Designing a minibinder against acyl carrier protein

The target is an acyl carrier protein from Alphaproteobacteria, or possibly one domain of it.

Target sequence: MSCNCIIEFNAAAYIRDRLCATVKHCLGIRVSEVKLGHRLIEDLHCDSIDHVEIAMAIEDRFGIAITDDEAARCSTVADYADLIGDKLKAAFPAAGGAQCAAS

The binder is a 75-residue helical miniprotein with this starting sequence: SIEELREEIREYKRAIAGYKFAIEMYQEIVKEAERVGDLELAEEYREKIENYKKEIIEAEKKVRELEEEVRRLEQ

Structure prediction before any mutation:
Amino acid sequence: MSCNCIIEFNAAAYIRDRLCATVKHCLGIRVSEVKLGHRLIEDLHCDSIDHVEIAMAIEDRFGIAITDDEAARCSTVADYADLIGDKLKAAFPAAGGAQCAAS
Amino acid sequence: SIEELREEIREYKRAIAGYKFAIEMYQEIVKEAERVGDLELAEEYREKIENYKKEIIEAEKKVRELEEEVRRLEQ
Repeated sequence: MSCNCIIEFNAAAYIRDRLCATVKHCLGIRVSEVKLGHRLIEDLHCDSIDHVEIAMAIEDRFGIAITDDEAARCSTVADYADLIGDKLKAAFPAAGGAQCAAS
Repeated sequence: SIEELREEIREYKRAIAGYKFAIEMYQEIVKEAERVGDLELAEEYREKIENYKKEIIEAEKKVRELEEEVRRLEQ
């Protein structure tokens, strides 16, 4: 039996897409694309200033707070996607569509 | 203290940004629900959107009040 949310919206996928766009915007022409598997230092060549700017842009885009310790633990774009998802679930339980496990 | 007020302002502004992002996602849910004909789901999420819009209005009002108080304390 499929869940009542047979709709094709996936909140996690939406978050991942918006995150990649946010990081791409921060880095601009310095990168051709941003993917979840990209490592901030090794693949995107971010220095400490870039990382601070990215973390702040994420805070502004998603309306979350990221501590210095949390940012330091994010080595890849995917790490940020997980952090964002966790914080949005805690703040807005219904916003993530988590009530529909089938999606 | 002024610093406590400024922190409270930052927290409200962050909440506003979060409400706006949630509305963005809920709007996508409404579009998809309408596409598949699930009008009850569409209306459920429209109500959530309206509730968040009200939360934004109240939070913006609170930010203005706090900003005015900070200005009074800085004179």

The site on the target combines helix residues, including Tyr14, Ile15, Arg18, Arg61, Phe62 and Leu88, with loop residues such as Ile7, Phe9, Gly63 and Phe92. All structures and outcomes here are computed, and none has been confirmed by experiment. Each step edits the template, meaning the best binder so far, and is compared with it.

Step 1. What happens with arginine in place of Tyr26 and alanine in place of Ile29, both in the binder's first helix?

Result: Predicted binding is weaker. Tyr26 rests against target Ala95, whereas arginine finds no steady partner. Alanine keeps Ile29's contact with target Ile7 but no longer reaches Phe9, and binder Leu41 loses Ile7. Reduced nonpolar packing probably explains the decline.

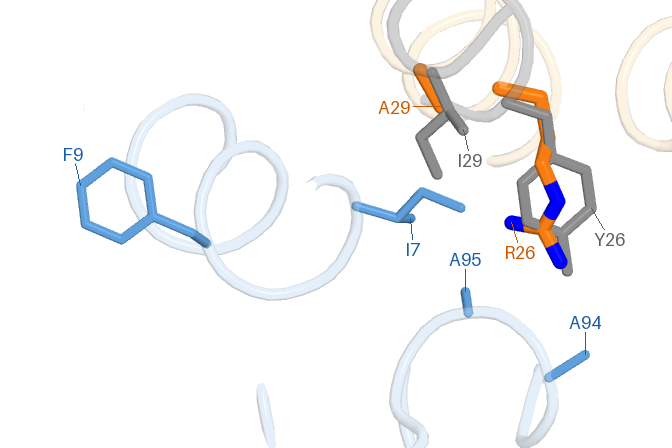
Arginine in place of Tyr26 and alanine in place of Ile29, with old side chains gray, new ones orange, and target Ile7, Phe9 and Ala95 blue. Here and below, any dashes link polar atoms that lie close in one sampled model; the discussion ignores those that don't recur across predictions.

Step 2. How does the first helix take leucine in place of Gly18 and arginine in place of Glu28?

Result: Computed binding goes down sharply, and the binder cannot be placed reliably. Gly18 lies close to target Phe62, Gly63 and Phe92, where leucine may not fit. Glu28 packs against target Phe9, so its replacement could also contribute.

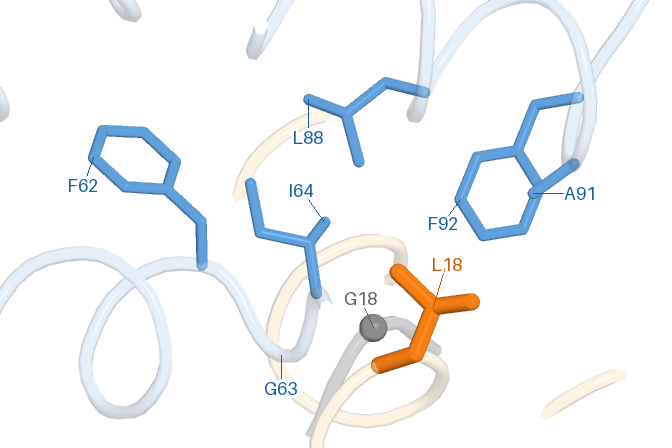
Leucine in place of Gly18, with target Phe62, Gly63 and Phe92.

Step 3. What about leucine in place of Glu24 in the first helix and histidine in place of Lys48 in the second?

Result: The pair is predicted to be very damaging, leaving the complex uncertain. Glu24 packs against and hydrogen-bonds to target Tyr14 and forms a salt bridge with Arg61. Leucine can make neither polar interaction. Since Lys48 has no steady target contact, position 24 is the likelier cause.

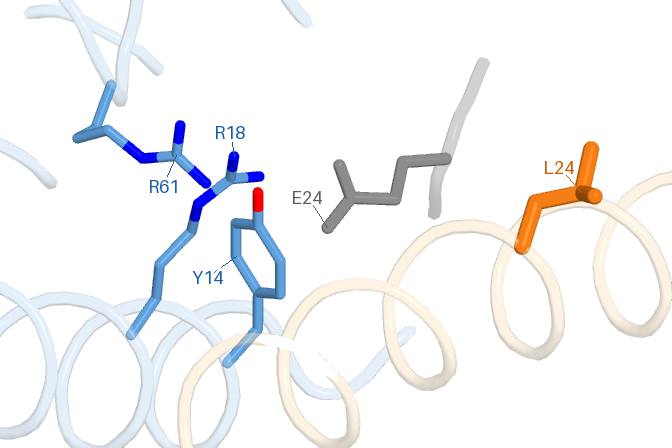
Leucine in place of Glu24, with target Tyr14, Arg18 and Arg61.

Step 4. What follows from threonine in place of Ala17 and phenylalanine in place of Tyr19, both in the first helix?

Result: The variant is inferior by the score. Threonine packs against target Gly63, which alanine only grazes, and phenylalanine keeps tyrosine's contact with target Phe92. These contacts do not explain the decline.

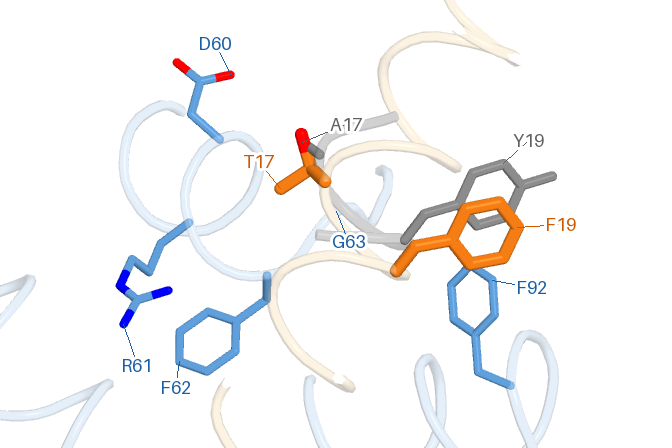
Threonine in place of Ala17 and phenylalanine in place of Tyr19, with target Gly63 and Phe92.

Step 5. How do phenylalanine in place of Met25 and valine in place of Arg35 fare in the first helix?

Result: The calculation strongly disfavors them and gives no dependable pose. The flexible Met25 fits among target Phe9, Tyr14 and Ala95, a space that may not suit a rigid ring. Arg35 has no steady target partner, though its edit is not tested alone.

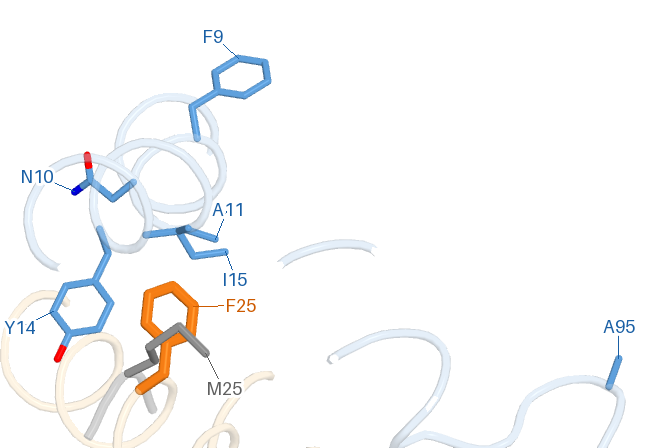
Phenylalanine in place of Met25, with target Phe9, Tyr14 and Ala95.

Step 6. What is the effect of valine in place of Ala22 and aspartate in place of Glu24, in the same helix?

Result: The pair is predicted to be tolerated, with about the same outcome, and the template stays. The shorter aspartate keeps the negative charge but hardly reaches target Tyr14 and Arg61. Valine adds packing against target Phe92 and Ala95 that alanine lacks, and binder Met25 gains target Ala11. Gains and losses may cancel.

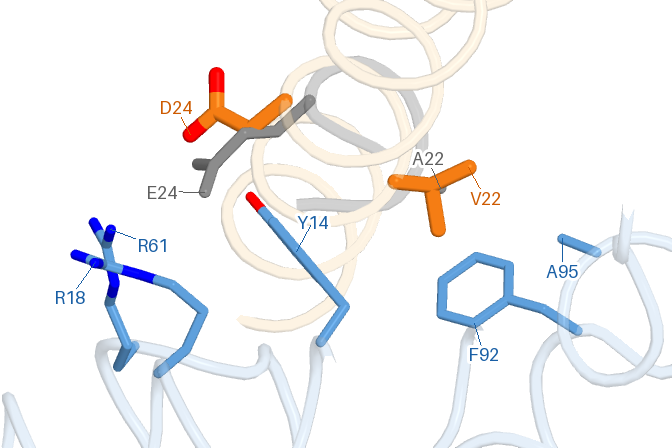
Valine in place of Ala22 and aspartate in place of Glu24, with target Tyr14, Arg61, Phe92 and Ala95.

Step 7. What comes of alanine in place of Gly18, together with aspartate in place of Tyr45 in the second helix?

Result: Predicted binding is much weaker, with no trustworthy structure. Even a methyl group at position 18 may crowd target Phe62, Gly63 and Phe92. Alternatively, a charge may be unwelcome where Tyr45 brushes target Ala94.

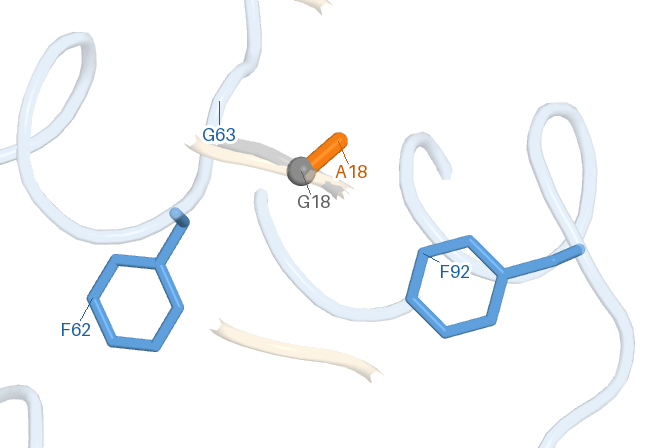
Alanine in place of Gly18, with target Phe62, Gly63 and Phe92.

Step 8. How does the binder respond to leucine in place of Met25 and histidine in place of Arg35?

Result: Computed binding goes down. Leucine retains target Tyr14 but loses Phe9 and Ala95, suggesting that methionine's longer, unbranched chain spans this patch better. Neither residue at position 35 steadily touches the target.

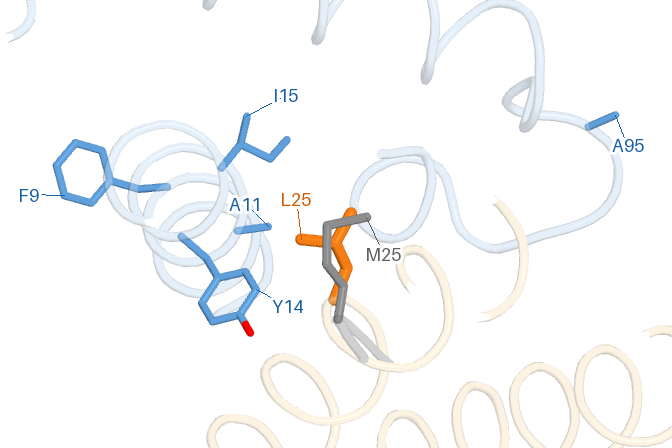
Leucine in place of Met25, with target Phe9, Tyr14 and Ala95.

Step 9. What do threonine in place of Ala17 and lysine in place of Phe21 do in the first helix?

Result: The variant is far inferior by the score, and its placement is unresolved. Phe21 fills a pocket formed by target Tyr14, Ile15, Arg18, Arg61, Phe62 and Leu88. Lysine would bring positive charge among nonpolar groups and arginines, which probably matters more than the change at the lightly touching Ala17.

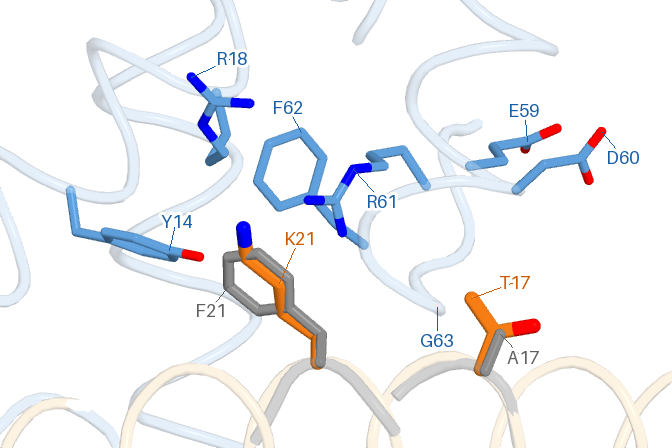
Threonine in place of Ala17 and lysine in place of Phe21, laid onto the template's pose, with target Tyr14, Arg18, Arg61 and Phe62.

Step 10. What happens with asparagine in place of Asp38 in the binder's loop and valine in place of Ile57 in the second helix?

Result: Predicted binding is stronger, and both edits enter the template. Asp38 only grazes target Asn4, whereas asparagine packs against target Cys5 and hydrogen-bonds to its backbone. The neutral amide, able to donate as well as accept hydrogen bonds, plausibly helps. Position 57 has no steady target contact before or after, but the edits are not separated.

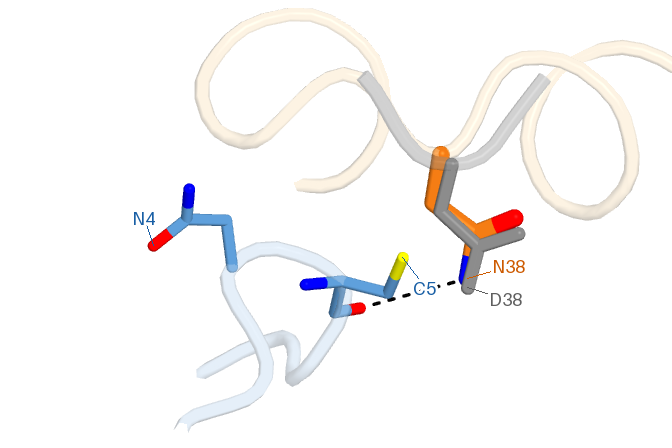
Asparagine in place of Asp38, with target Asn4 and Cys5.

Step 11. What about tyrosine in place of both Glu24 and Asn38?

Result: Computed binding falls steeply, and no reliable pose emerges. Tyrosine cannot reproduce Glu24's salt bridge to target Arg61, and its bulk may disrupt the fit that Asn38 has against target Cys5.

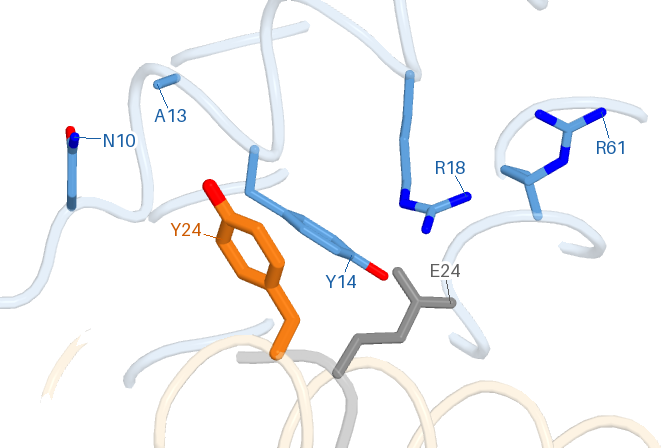
Tyrosine in place of Glu24, with target Tyr14, Arg18 and Arg61.

Step 12. How do arginine in place of Glu32 and tyrosine in place of Ala33 fare, late in the first helix?

Result: The calculation disfavors them. Glu32 touches target Ile7 and Glu8, hydrogen-bonding to the Glu8 backbone despite their like charges. Arginine lies against Ile7 and Phe9 instead. Tyrosine packs against target Ile7, which alanine only skims, and bonds to its backbone. However, the pose shifts and binder Leu41 loses Ile7, which may outweigh the new contacts.

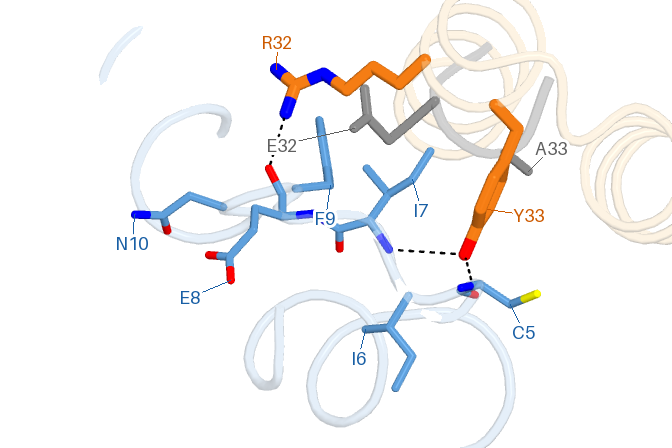
Arginine in place of Glu32 and tyrosine in place of Ala33, with target Ile7, Glu8 and Phe9.

Step 13. What follows from histidine in place of Tyr19 and leucine in place of Lys48?

Result: The pair is predicted to be advantageous and joins the template. Histidine keeps the contact with target Phe92, and leucine, like lysine, only brushes target Ala94. The gains appear elsewhere: binder Met25 packs against target Ala95 again, while binder Tyr45 packs against Ala94 and hydrogen-bonds to its backbone. Either edit may help these residues settle.

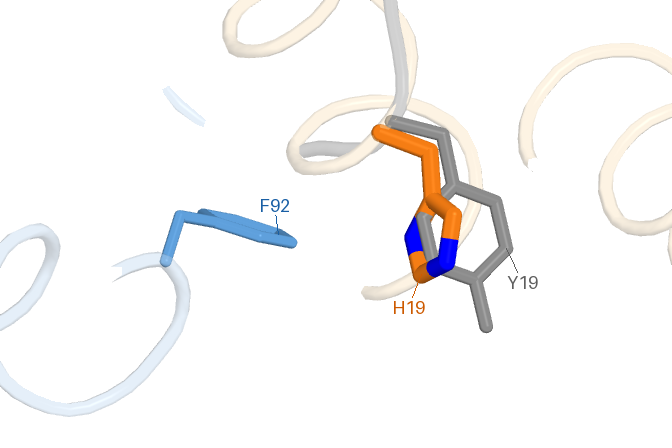
Histidine in place of Tyr19, with target Phe92.

Step 14. What is the effect of phenylalanine in place of Ala17 and leucine in place of Ile29?

Result: Predicted binding is far weaker. The new ring meets target Asp60, a charged residue that alanine scarcely touches. Leucine keeps target Phe9 but loses Ala98, which Ile29 contacts in this template. Binder Met25 also loses target Phe9 and Ala95, and binder Tyr26 loses Ala94, suggesting a poorer fit along the helix.

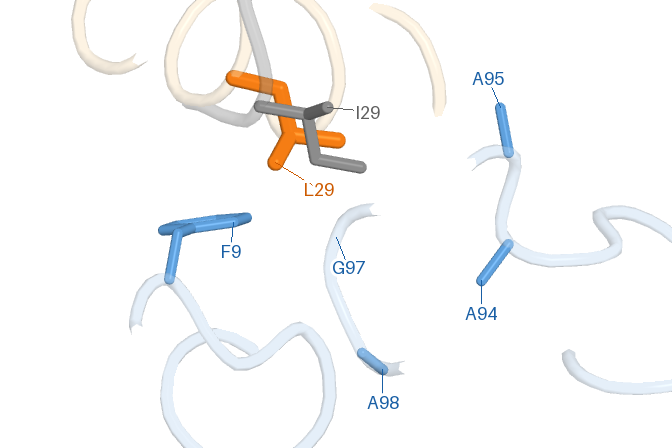
Leucine in place of Ile29, with target Phe9, Ala95 and Ala98.

Step 15. What comes of serine in place of Ala17 and asparagine in place of Glu24?

Result: The variant is markedly inferior by the score. Serine, like alanine, makes only glancing contact near target Gly63. Asparagine loses the hydrogen bond to target Tyr14 and the salt bridge to Arg61. Binder Phe21, Glu32 and Tyr45 lose packing against target Arg61, Glu8 and Ala94, respectively. Comparison with aspartate in step 6 suggests that negative charge matters here, although the accompanying edits differ.

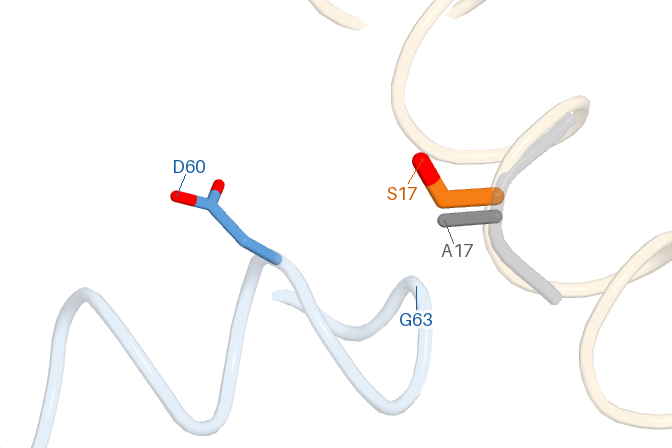
Serine in place of Ala17, with target Asp60 and Gly63.

Step 16. How does the binder take methionine in place of Phe21 and asparagine in place of Glu32?

Result: The edits are predicted to be severely damaging, and the binder's position is uncertain. Methionine is nonpolar but lacks the flat ring that sits between target Tyr14 and Phe62. The shorter asparagine may also miss Glu32's target partners, Ile7 and Glu8.

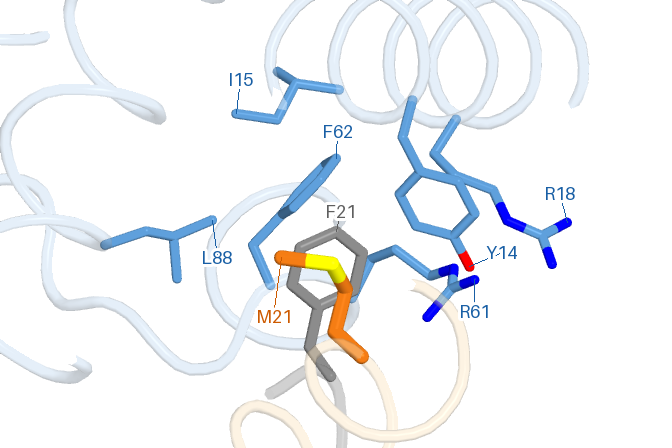
Methionine in place of Phe21, with target Tyr14, Ile15, Phe62 and Leu88.

Step 17. What do aspartate in place of Gly18 and serine in place of Tyr45 do?

Result: They are heavily disfavored by the calculation, which yields no convincing complex. Aspartate would add bulk and charge beside target Phe62 and Phe92. Serine is probably too short to replace Tyr45 against target Ala94 and Ala98.

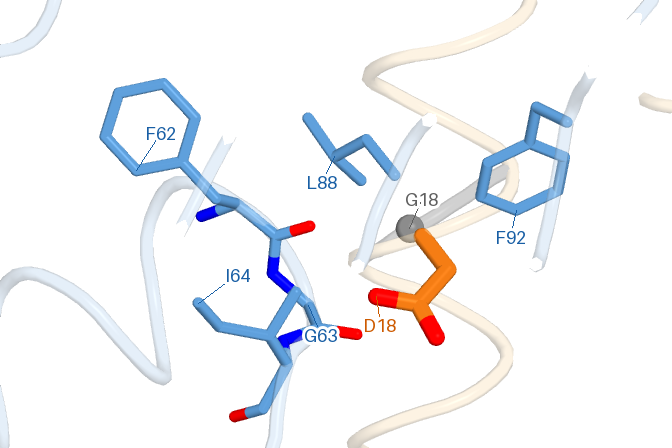
Aspartate in place of Gly18, laid onto the template's pose, with target Phe62, Gly63 and Phe92.

The best design is the template from step 13, with histidine in place of Tyr19, asparagine in place of Asp38, leucine in place of Lys48 and valine in place of Ile57. Its predicted binding is stronger than the starting design's, and its interface is modelled with confidence.

Final sequence: SIEELREEIREYKRAIAGHKFAIEMYQEIVKEAERVGNLELAEEYRELIENYKKEIVEAEKKVRELEEEVRRLEQ

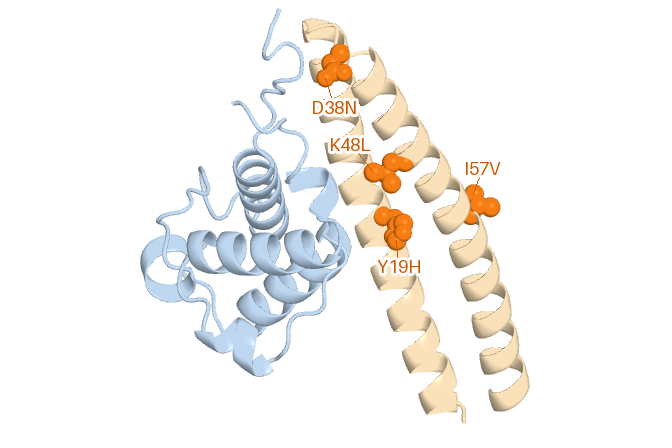
The final complex, with the target pale blue, the binder pale orange, and side chains that differ from the start as orange spheres.

The predictions favor a binder whose first helix carries the interface: an aromatic Phe21 in the pocket around target Tyr14 and Phe62, an acidic residue at 24 facing target Tyr14 and Arg61, and a flexible Met25 reaching target Phe9, Tyr14 and Ala95. Binder Tyr26 and Ile29 extend the nonpolar packing, Glu32 lies along target Ile7 and Glu8, and the unedited Arg14 covers target Gly63 to Ala65.

Around this core, they favor a design with a neutral amide at 38 beside target Cys5, histidine at 19 against target Phe92 paired with leucine at 48, and Tyr45 bonding to the backbone of target Ala94. They argue against enlarging binder Gly18 or Ala17, removing the ring at 21 or the charge at 24, placing a branched or aromatic residue at 25, and shortening Tyr45. Because every step pairs two edits, these preferences for single positions remain inferences.